# Side-chain chemistry of a minibinder for a DUF1840 protein

How does a binder cover greasy side chains without stranding the charges and backbone groups beside them? That is the problem posed by our target, a DUF1840 domain-containing protein from Burkholderiaceae, whose site mixes all three across strands, helices and loops. The structures here are computed rather than measured, so every effect on binding is a prediction.

Our target: MLVKFHSNATPDVVMLRDLAGYLLGIIGKRIGSRGVILHDEVGTAIDRLETVLKEDERIAYEHGAVYHPLSRTAEPSGMGLQSRALPFLDMLREARRKDADIIWSA

Our starting 88-residue minibinder: SKFAFLSRLSISQYREIHRALKKMAKSASGEDREFYEALALSIKQAEAKPPEERESYVLQLLEDAEFYALFQKALRDNGLGSLLPGNQ

Predicted complex (target, then binder):
Amino acid sequence: MLVKFHSNATPDVVMLRDLAGYLLGIIGKRIGSRGVILHDEVGTAIDRLETVLKEDERIAYEHGAVYHPLSRTAEPSGMGLQSRALPFLDMLREARRKDADIIWSA
Amino acid sequence: SKFAFLSRLSISQYREIHRALKKMAKSASGEDREFYEALALSIKQAEAKPPEERESYVLQLLEDAEFYALFQKALRDNGLGSLLPGNQ
Repeated sequence: MLVKFHSNATPDVVMLRDLAGYLLGIIGKRIGSRGVILHDEVGTAIDRLETVLKEDERIAYEHGAVYHPLSRTAEPSGMGLQSRALPFLDMLREARRKDADIIWSA
Repeated sequence: SKFAFLSRLSISQYREIHRALKKMAKSASGEDREFYEALALSIKQAEAKPPEERESYVLQLLEDAEFYALFQKALRDNGLGSLLPGNQ
């Protein structure tokens, strides 16, 4: 149900399993019972996530509203995937800045 | 959005909410304790953010109706029910 992400760089980030699985999938990871984003993988993870978020915003703009797998009904981009991903993206950015690993457990 | 009120709360109100959630966690067990601890952490992180980002830090937990009900219970049981939007 809940997934906790931990890094020495930031306070923990906790989210529901469905969102965690989706975000981990974007960066090429499977949720499993636990895992790691190594410090040298964090930059690539950020690039992948930002690419999907930018594409998500482009699609929302072009269609006026977008139905997301983990979103409610169509809403402005500020309430969509970018908003839901913000704490995880912040964690990745801080982990990159501090050259830290991120681990998670479900 | 029913969570937009989180962006309008003061720092002192965030601290009161955090305290309430920690108190609920101490008396809870199992999944309820895990939720209260997780939400307390998210509230503490949201406090440190600009108001426009605060909703995002708790939204992923409060979108679940059962977890939102636990949040409401925590506030009501600790004298903070007036911070909740509208009636029940």

Each candidate makes replacements in the parent, the best design so far. Residues belong to the binder unless assigned to the target.

1. E53I with E55S leaves predicted binding essentially unchanged. In helix 4, isoleucine keeps E53's contact with target L86 and removes a negative charge near target D90, while neither residue at 55 steadily engages the target. Easing that apparent repulsion brings no net gain in this pair, and the start remains the parent.

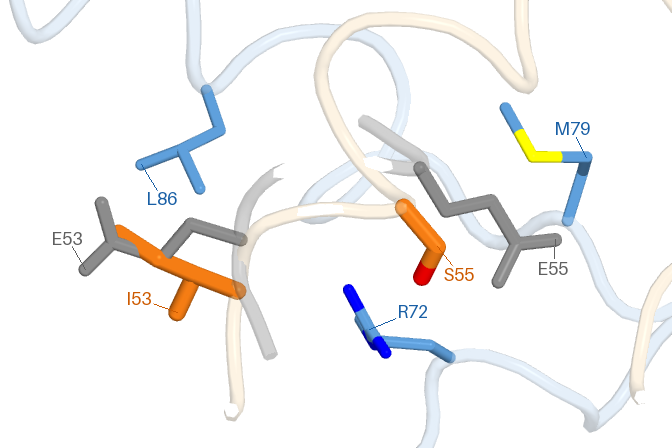
E53I and E55S near target R72, M79 and L86, with old side chains gray, new ones orange and target residues blue. Only one of the repeated predictions is pictured each time, with dashes for its possible hydrogen bonds; the discussion ignores those that don't recur across predictions.

2. The L59G variant's modelled binding far outperforms the parent's. This helix 4 leucine has no steady target contact, and glycine only grazes target M79. Elsewhere, F35, E55 and D64 gain contacts with target M1, M79 and L16, respectively, while Y57 leaves target L86. Removing bulk may let the binder settle differently. This becomes the parent.

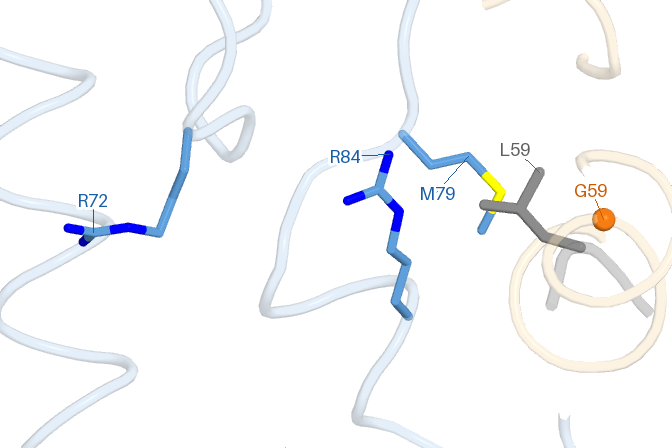
L59G with target R72, M79 and R84.

3. The predicted interaction between the target and the Q60D variant suffers badly. Glutamine in helix 4 hydrogen-bonds to the backbone of target V14 and rests against target M15. The shorter aspartate trades these for a salt bridge to target R84, and A38, L61 and D64 lose packing. The charge pair apparently cannot compensate, so we keep the parent.

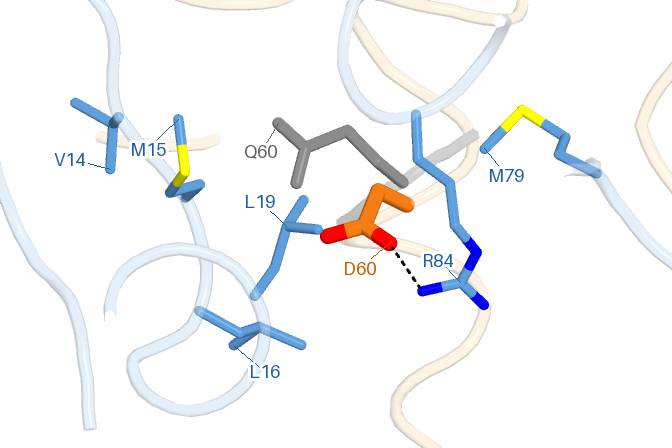
Q60D with target V14, M15, L16, L19, M79 and R84.

4. The expected effect of F35W with Y57M on affinity is severely detrimental. In the parent, F35 in helix 3 covers target M1 and L2, while Y57 in helix 4 meets target P87 and hydrogen-bonds to target D90. The variant cannot be placed reliably, and we drop it without knowing which replacement is responsible.

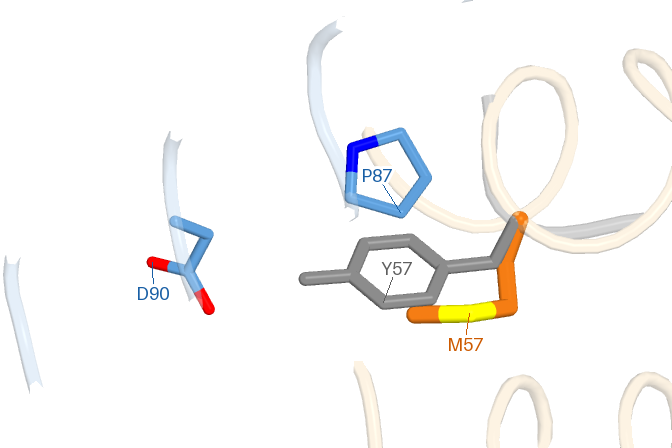
Y57M with target P87 and D90.

5. E55K with A65P strengthens predicted binding. Position 55 goes from resting on target M79 to brushing target G78, M79 and S83, and S56 loses a hydrogen bond to target S83. Position 65, in helix 5, has no steady contact either way. The contacts do not explain the gain, but both replacements carry forward.

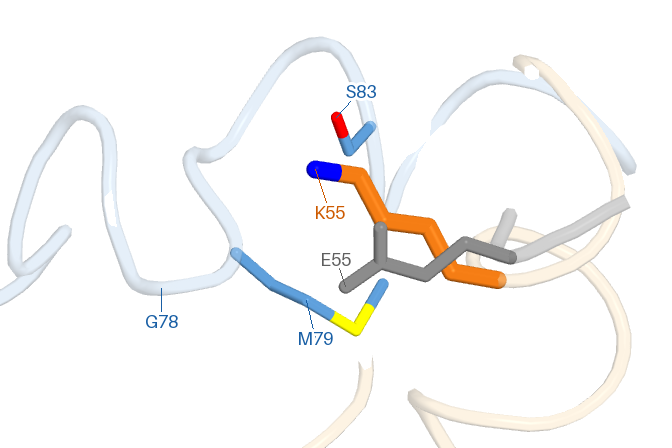
E55K with target G78, M79 and S83.

6. The S1Y variant's computed binding falls far below the parent's. The terminal serine skims target S77 and G78, whereas tyrosine lies against target M79. F3 and E63 lose that methionine, and Q60 loses its bond to the target V14 backbone, suggesting that the ring displaces useful contacts. Serine stays.

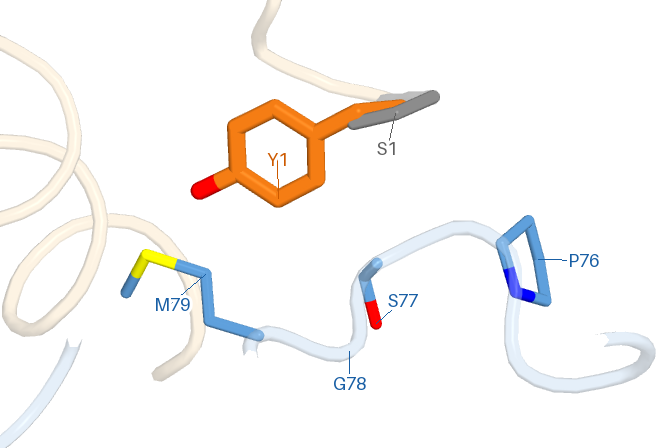
S1Y with target P76, S77, G78 and M79.

7. With K55E and F67A, the modelled interaction benefits. The restored glutamate regains target M79, while alanine in helix 5 gives up target L2 and L16. K2 and E63 gain hydrogen bonds to target S77, and S56 to target S83, perhaps outweighing packing lost at 67, F3 and S56. The pair enters the parent, sharing the credit.

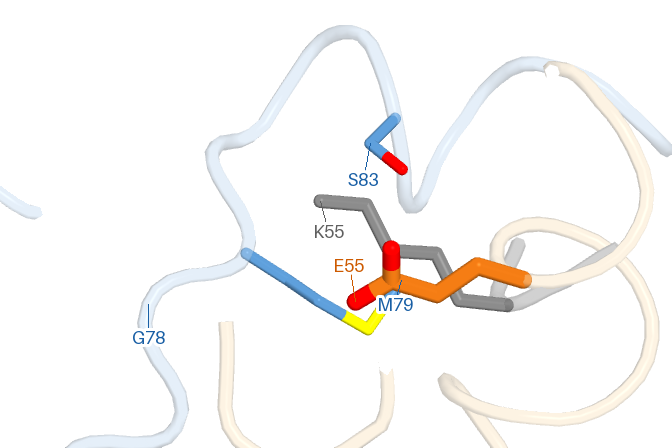
K55E with target G78, M79 and S83.

8. For Q45N, Q60Y and A67I together, the expected effect on affinity is beneficial. In helix 3, N45 keeps the hydrogen bond to the target D12 backbone but releases target P11. Y60 preserves glutamine's bond to target V14 and its packing with target M15 and L19, adding target R84 and P87. I67 reaches target L16, which alanine does not, and Y57 gains packing with target L86 and D90. Broader coverage plausibly helps, and all three carry forward.

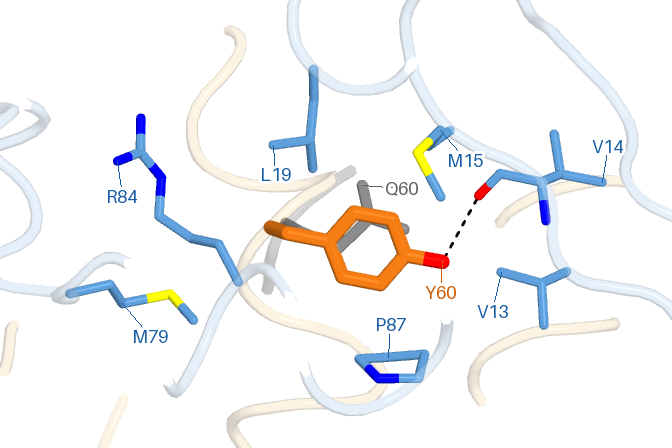
Q60Y with target V13, V14, M15, L19, M79, R84 and P87.

9. Y57I greatly weakens predicted binding. Tyrosine spans target L86, P87 and D90 and hydrogen-bonds to that aspartate. Isoleucine lacks both the reach and the hydroxyl, although no trustworthy bound arrangement emerges to confirm this explanation. The parent stands.

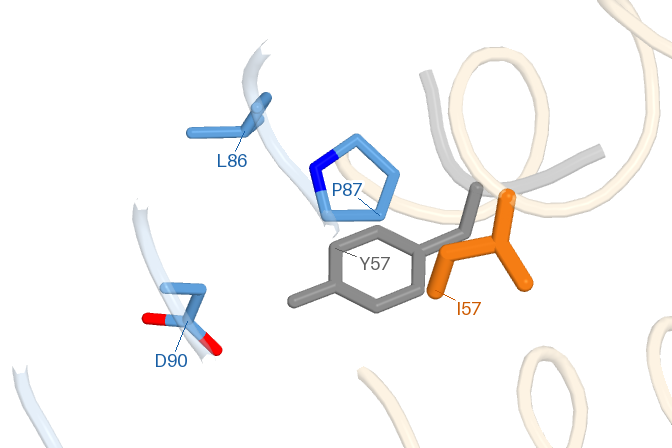
Y57I with target L86, P87 and D90.

10. The Y57L variant's modelled binding badly underperforms the parent's. Leucine still touches target L86 and P87 but loses target D90, and Y60 slips off target L19. Greasy contact alone seems insufficient here, so tyrosine stays.

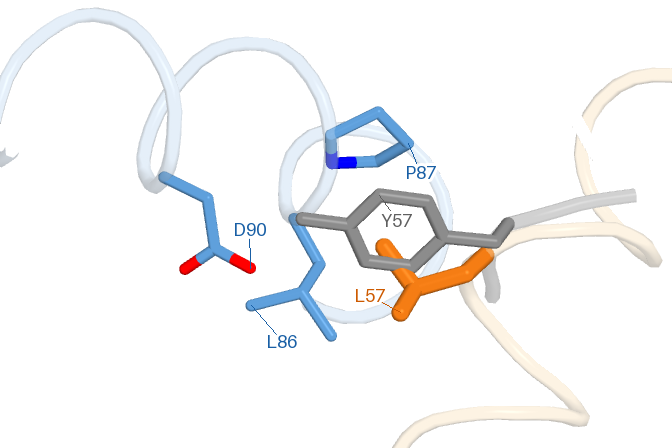
Y57L with target L86, P87 and D90.

11. The predicted interaction with the K49H variant is largely unaffected. This loop lysine's salt bridge to target D90 fades to a glancing histidine contact, while N45 picks up target P11. The bridge looks dispensable in this setting, but we keep the parent.

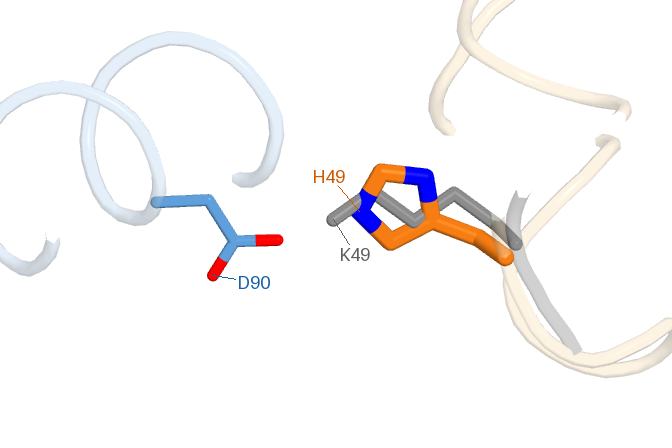
K49H with target D90.

12. The computed effect of F3D, E53R and E55K on affinity is strongly detrimental. Loop position 3 loosens its contact with target S77, and position 55 still only grazes target M79. R53 forms a salt bridge to target D90 but approaches the like-charged target R93, while K49 loses its own bridge. We cannot separate these effects, and keep none of the replacements.

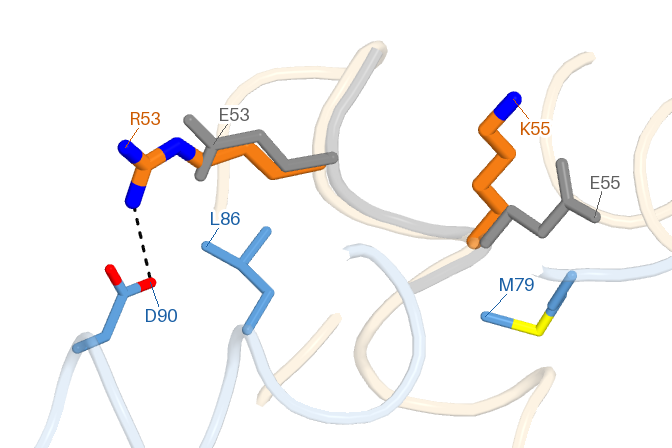
E53R and E55K with target M79, L86 and D90.

13. D64L leaves predicted binding about where it is. Either side chain in this loop leans on target L16, but with leucine present, I67 loses that contact. One greasy group may simply substitute for another, and the parent stands.

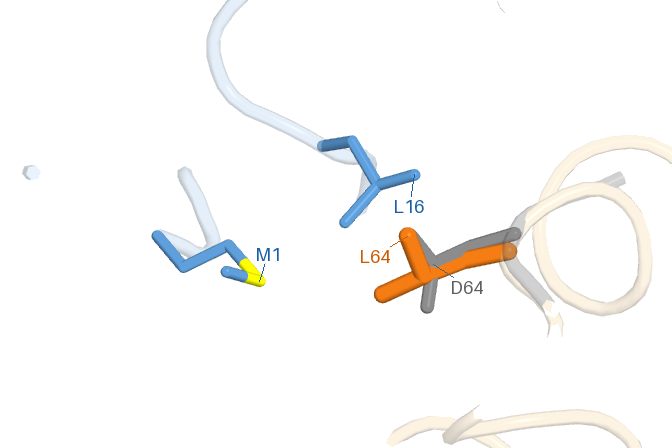
D64L with target M1 and L16.

14. The F35N variant's modelled binding parallels the parent's. The ring's packing against target M1 and L2 shrinks to a faint touch on the latter, suggesting that this patch contributes little. We retain phenylalanine.

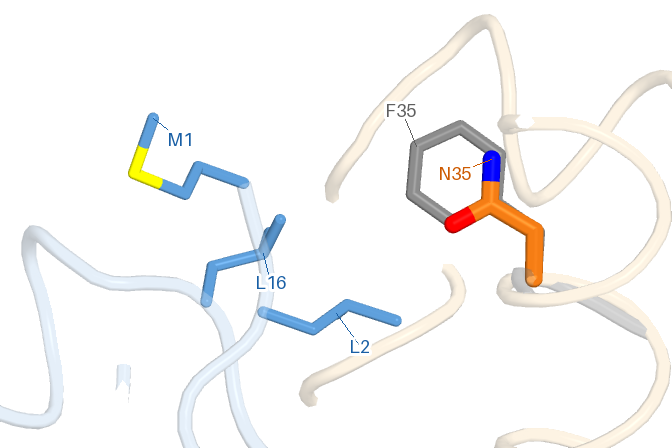
F35N with target M1, L2 and L16.

15. With D32E and F35Y, the computed interaction is essentially unaffected. Neither acid at 32, in helix 3, makes steady contact, and tyrosine keeps target L2 while losing target M1. Position 35 again looks tolerant, and the parent is unchanged.

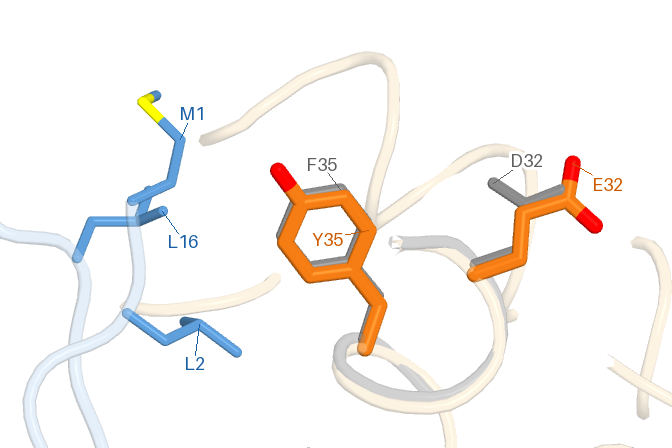
F35Y and D32E with target M1, L2 and L16.

16. The expected effect of Y57R on affinity is detrimental. Arginine forms a salt bridge to target D90 but abandons target L86 and P87. S56 also loses its bond to target S83, and Y60 its contact with target L19. The penalty is milder than leucine's, yet engaging the aspartate alone appears insufficient. Tyrosine remains.

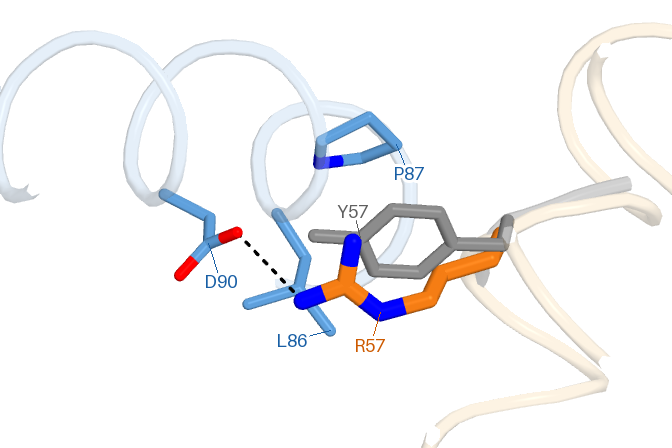
Y57R with target L86, P87 and D90.

17. F3S with Y57K sharply weakens predicted binding. The pair removes the rings that meet target S77 and target L86, P87 and D90. Other candidates make losing Y57 the likely cause, but the variant has no dependable placement and F3S may contribute. We keep the parent.

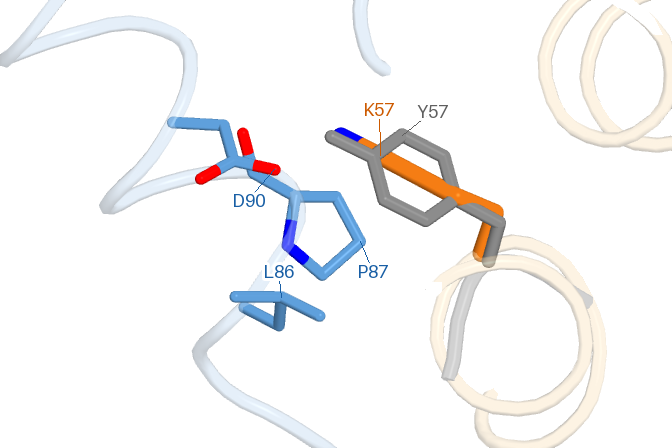
Y57K laid onto the parent's pose, with target L86, P87 and D90.

18. The K2A variant's computed binding roughly matches the parent's. K2, in the terminal loop, rests on target S77 and shares a backbone hydrogen bond with it, whereas alanine scarcely reaches it. Those contacts seem to matter little, and lysine stays.

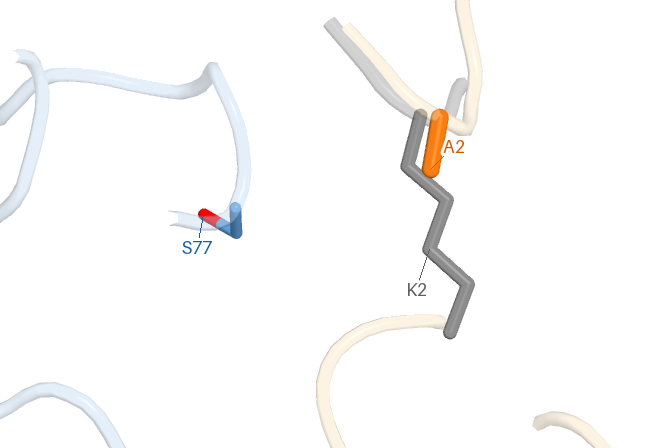
K2A with target S77.

The best design overall is candidate 8, which carries Q45N, L59G, Q60Y, A65P and F67I relative to the start. Its interface is confidently modelled, and its predicted binding is far better than the start's.

Its sequence: SKFAFLSRLSISQYREIHRALKKMAKSASGEDREFYEALALSIKNAEAKPPEERESYVGYLLEDPEIYALFQKALRDNGLGSLLPGNQ

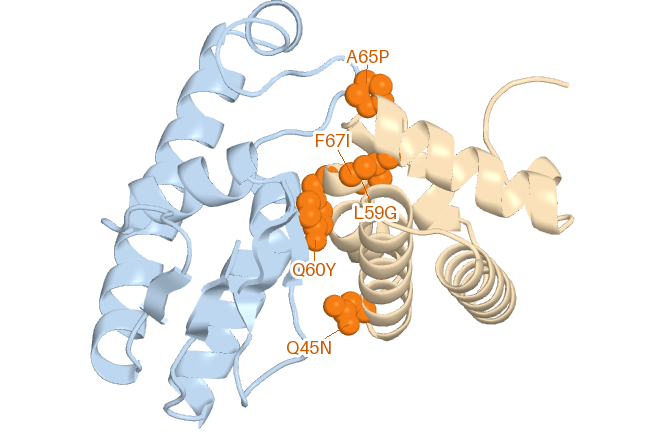
The final complex, with the target pale blue, the binder pale orange and side chains that differ from the start as orange spheres.

So what does this target want? The predictions favor a helix 4 that combines packing with hydrogen bonding. At 57 they prefer tyrosine, which covers target L86 and P87 while bonding to target D90. At 60 they favor a side chain that reaches the target V14 backbone and covers target M15, as glutamine and tyrosine do. Glycine at 59 gives the only gain traceable to a single replacement. N45, Y60, P65 and I67 arrive in combinations, so their individual value remains uncertain, while positions 2, 35, 49 and 64 each tolerate a change.

The predictions disfavor purely aliphatic or positively charged residues at 57, a short acid at 60 and a bulky ring at 1. They also caution against buying a salt bridge at the cost of existing packing and hydrogen bonds.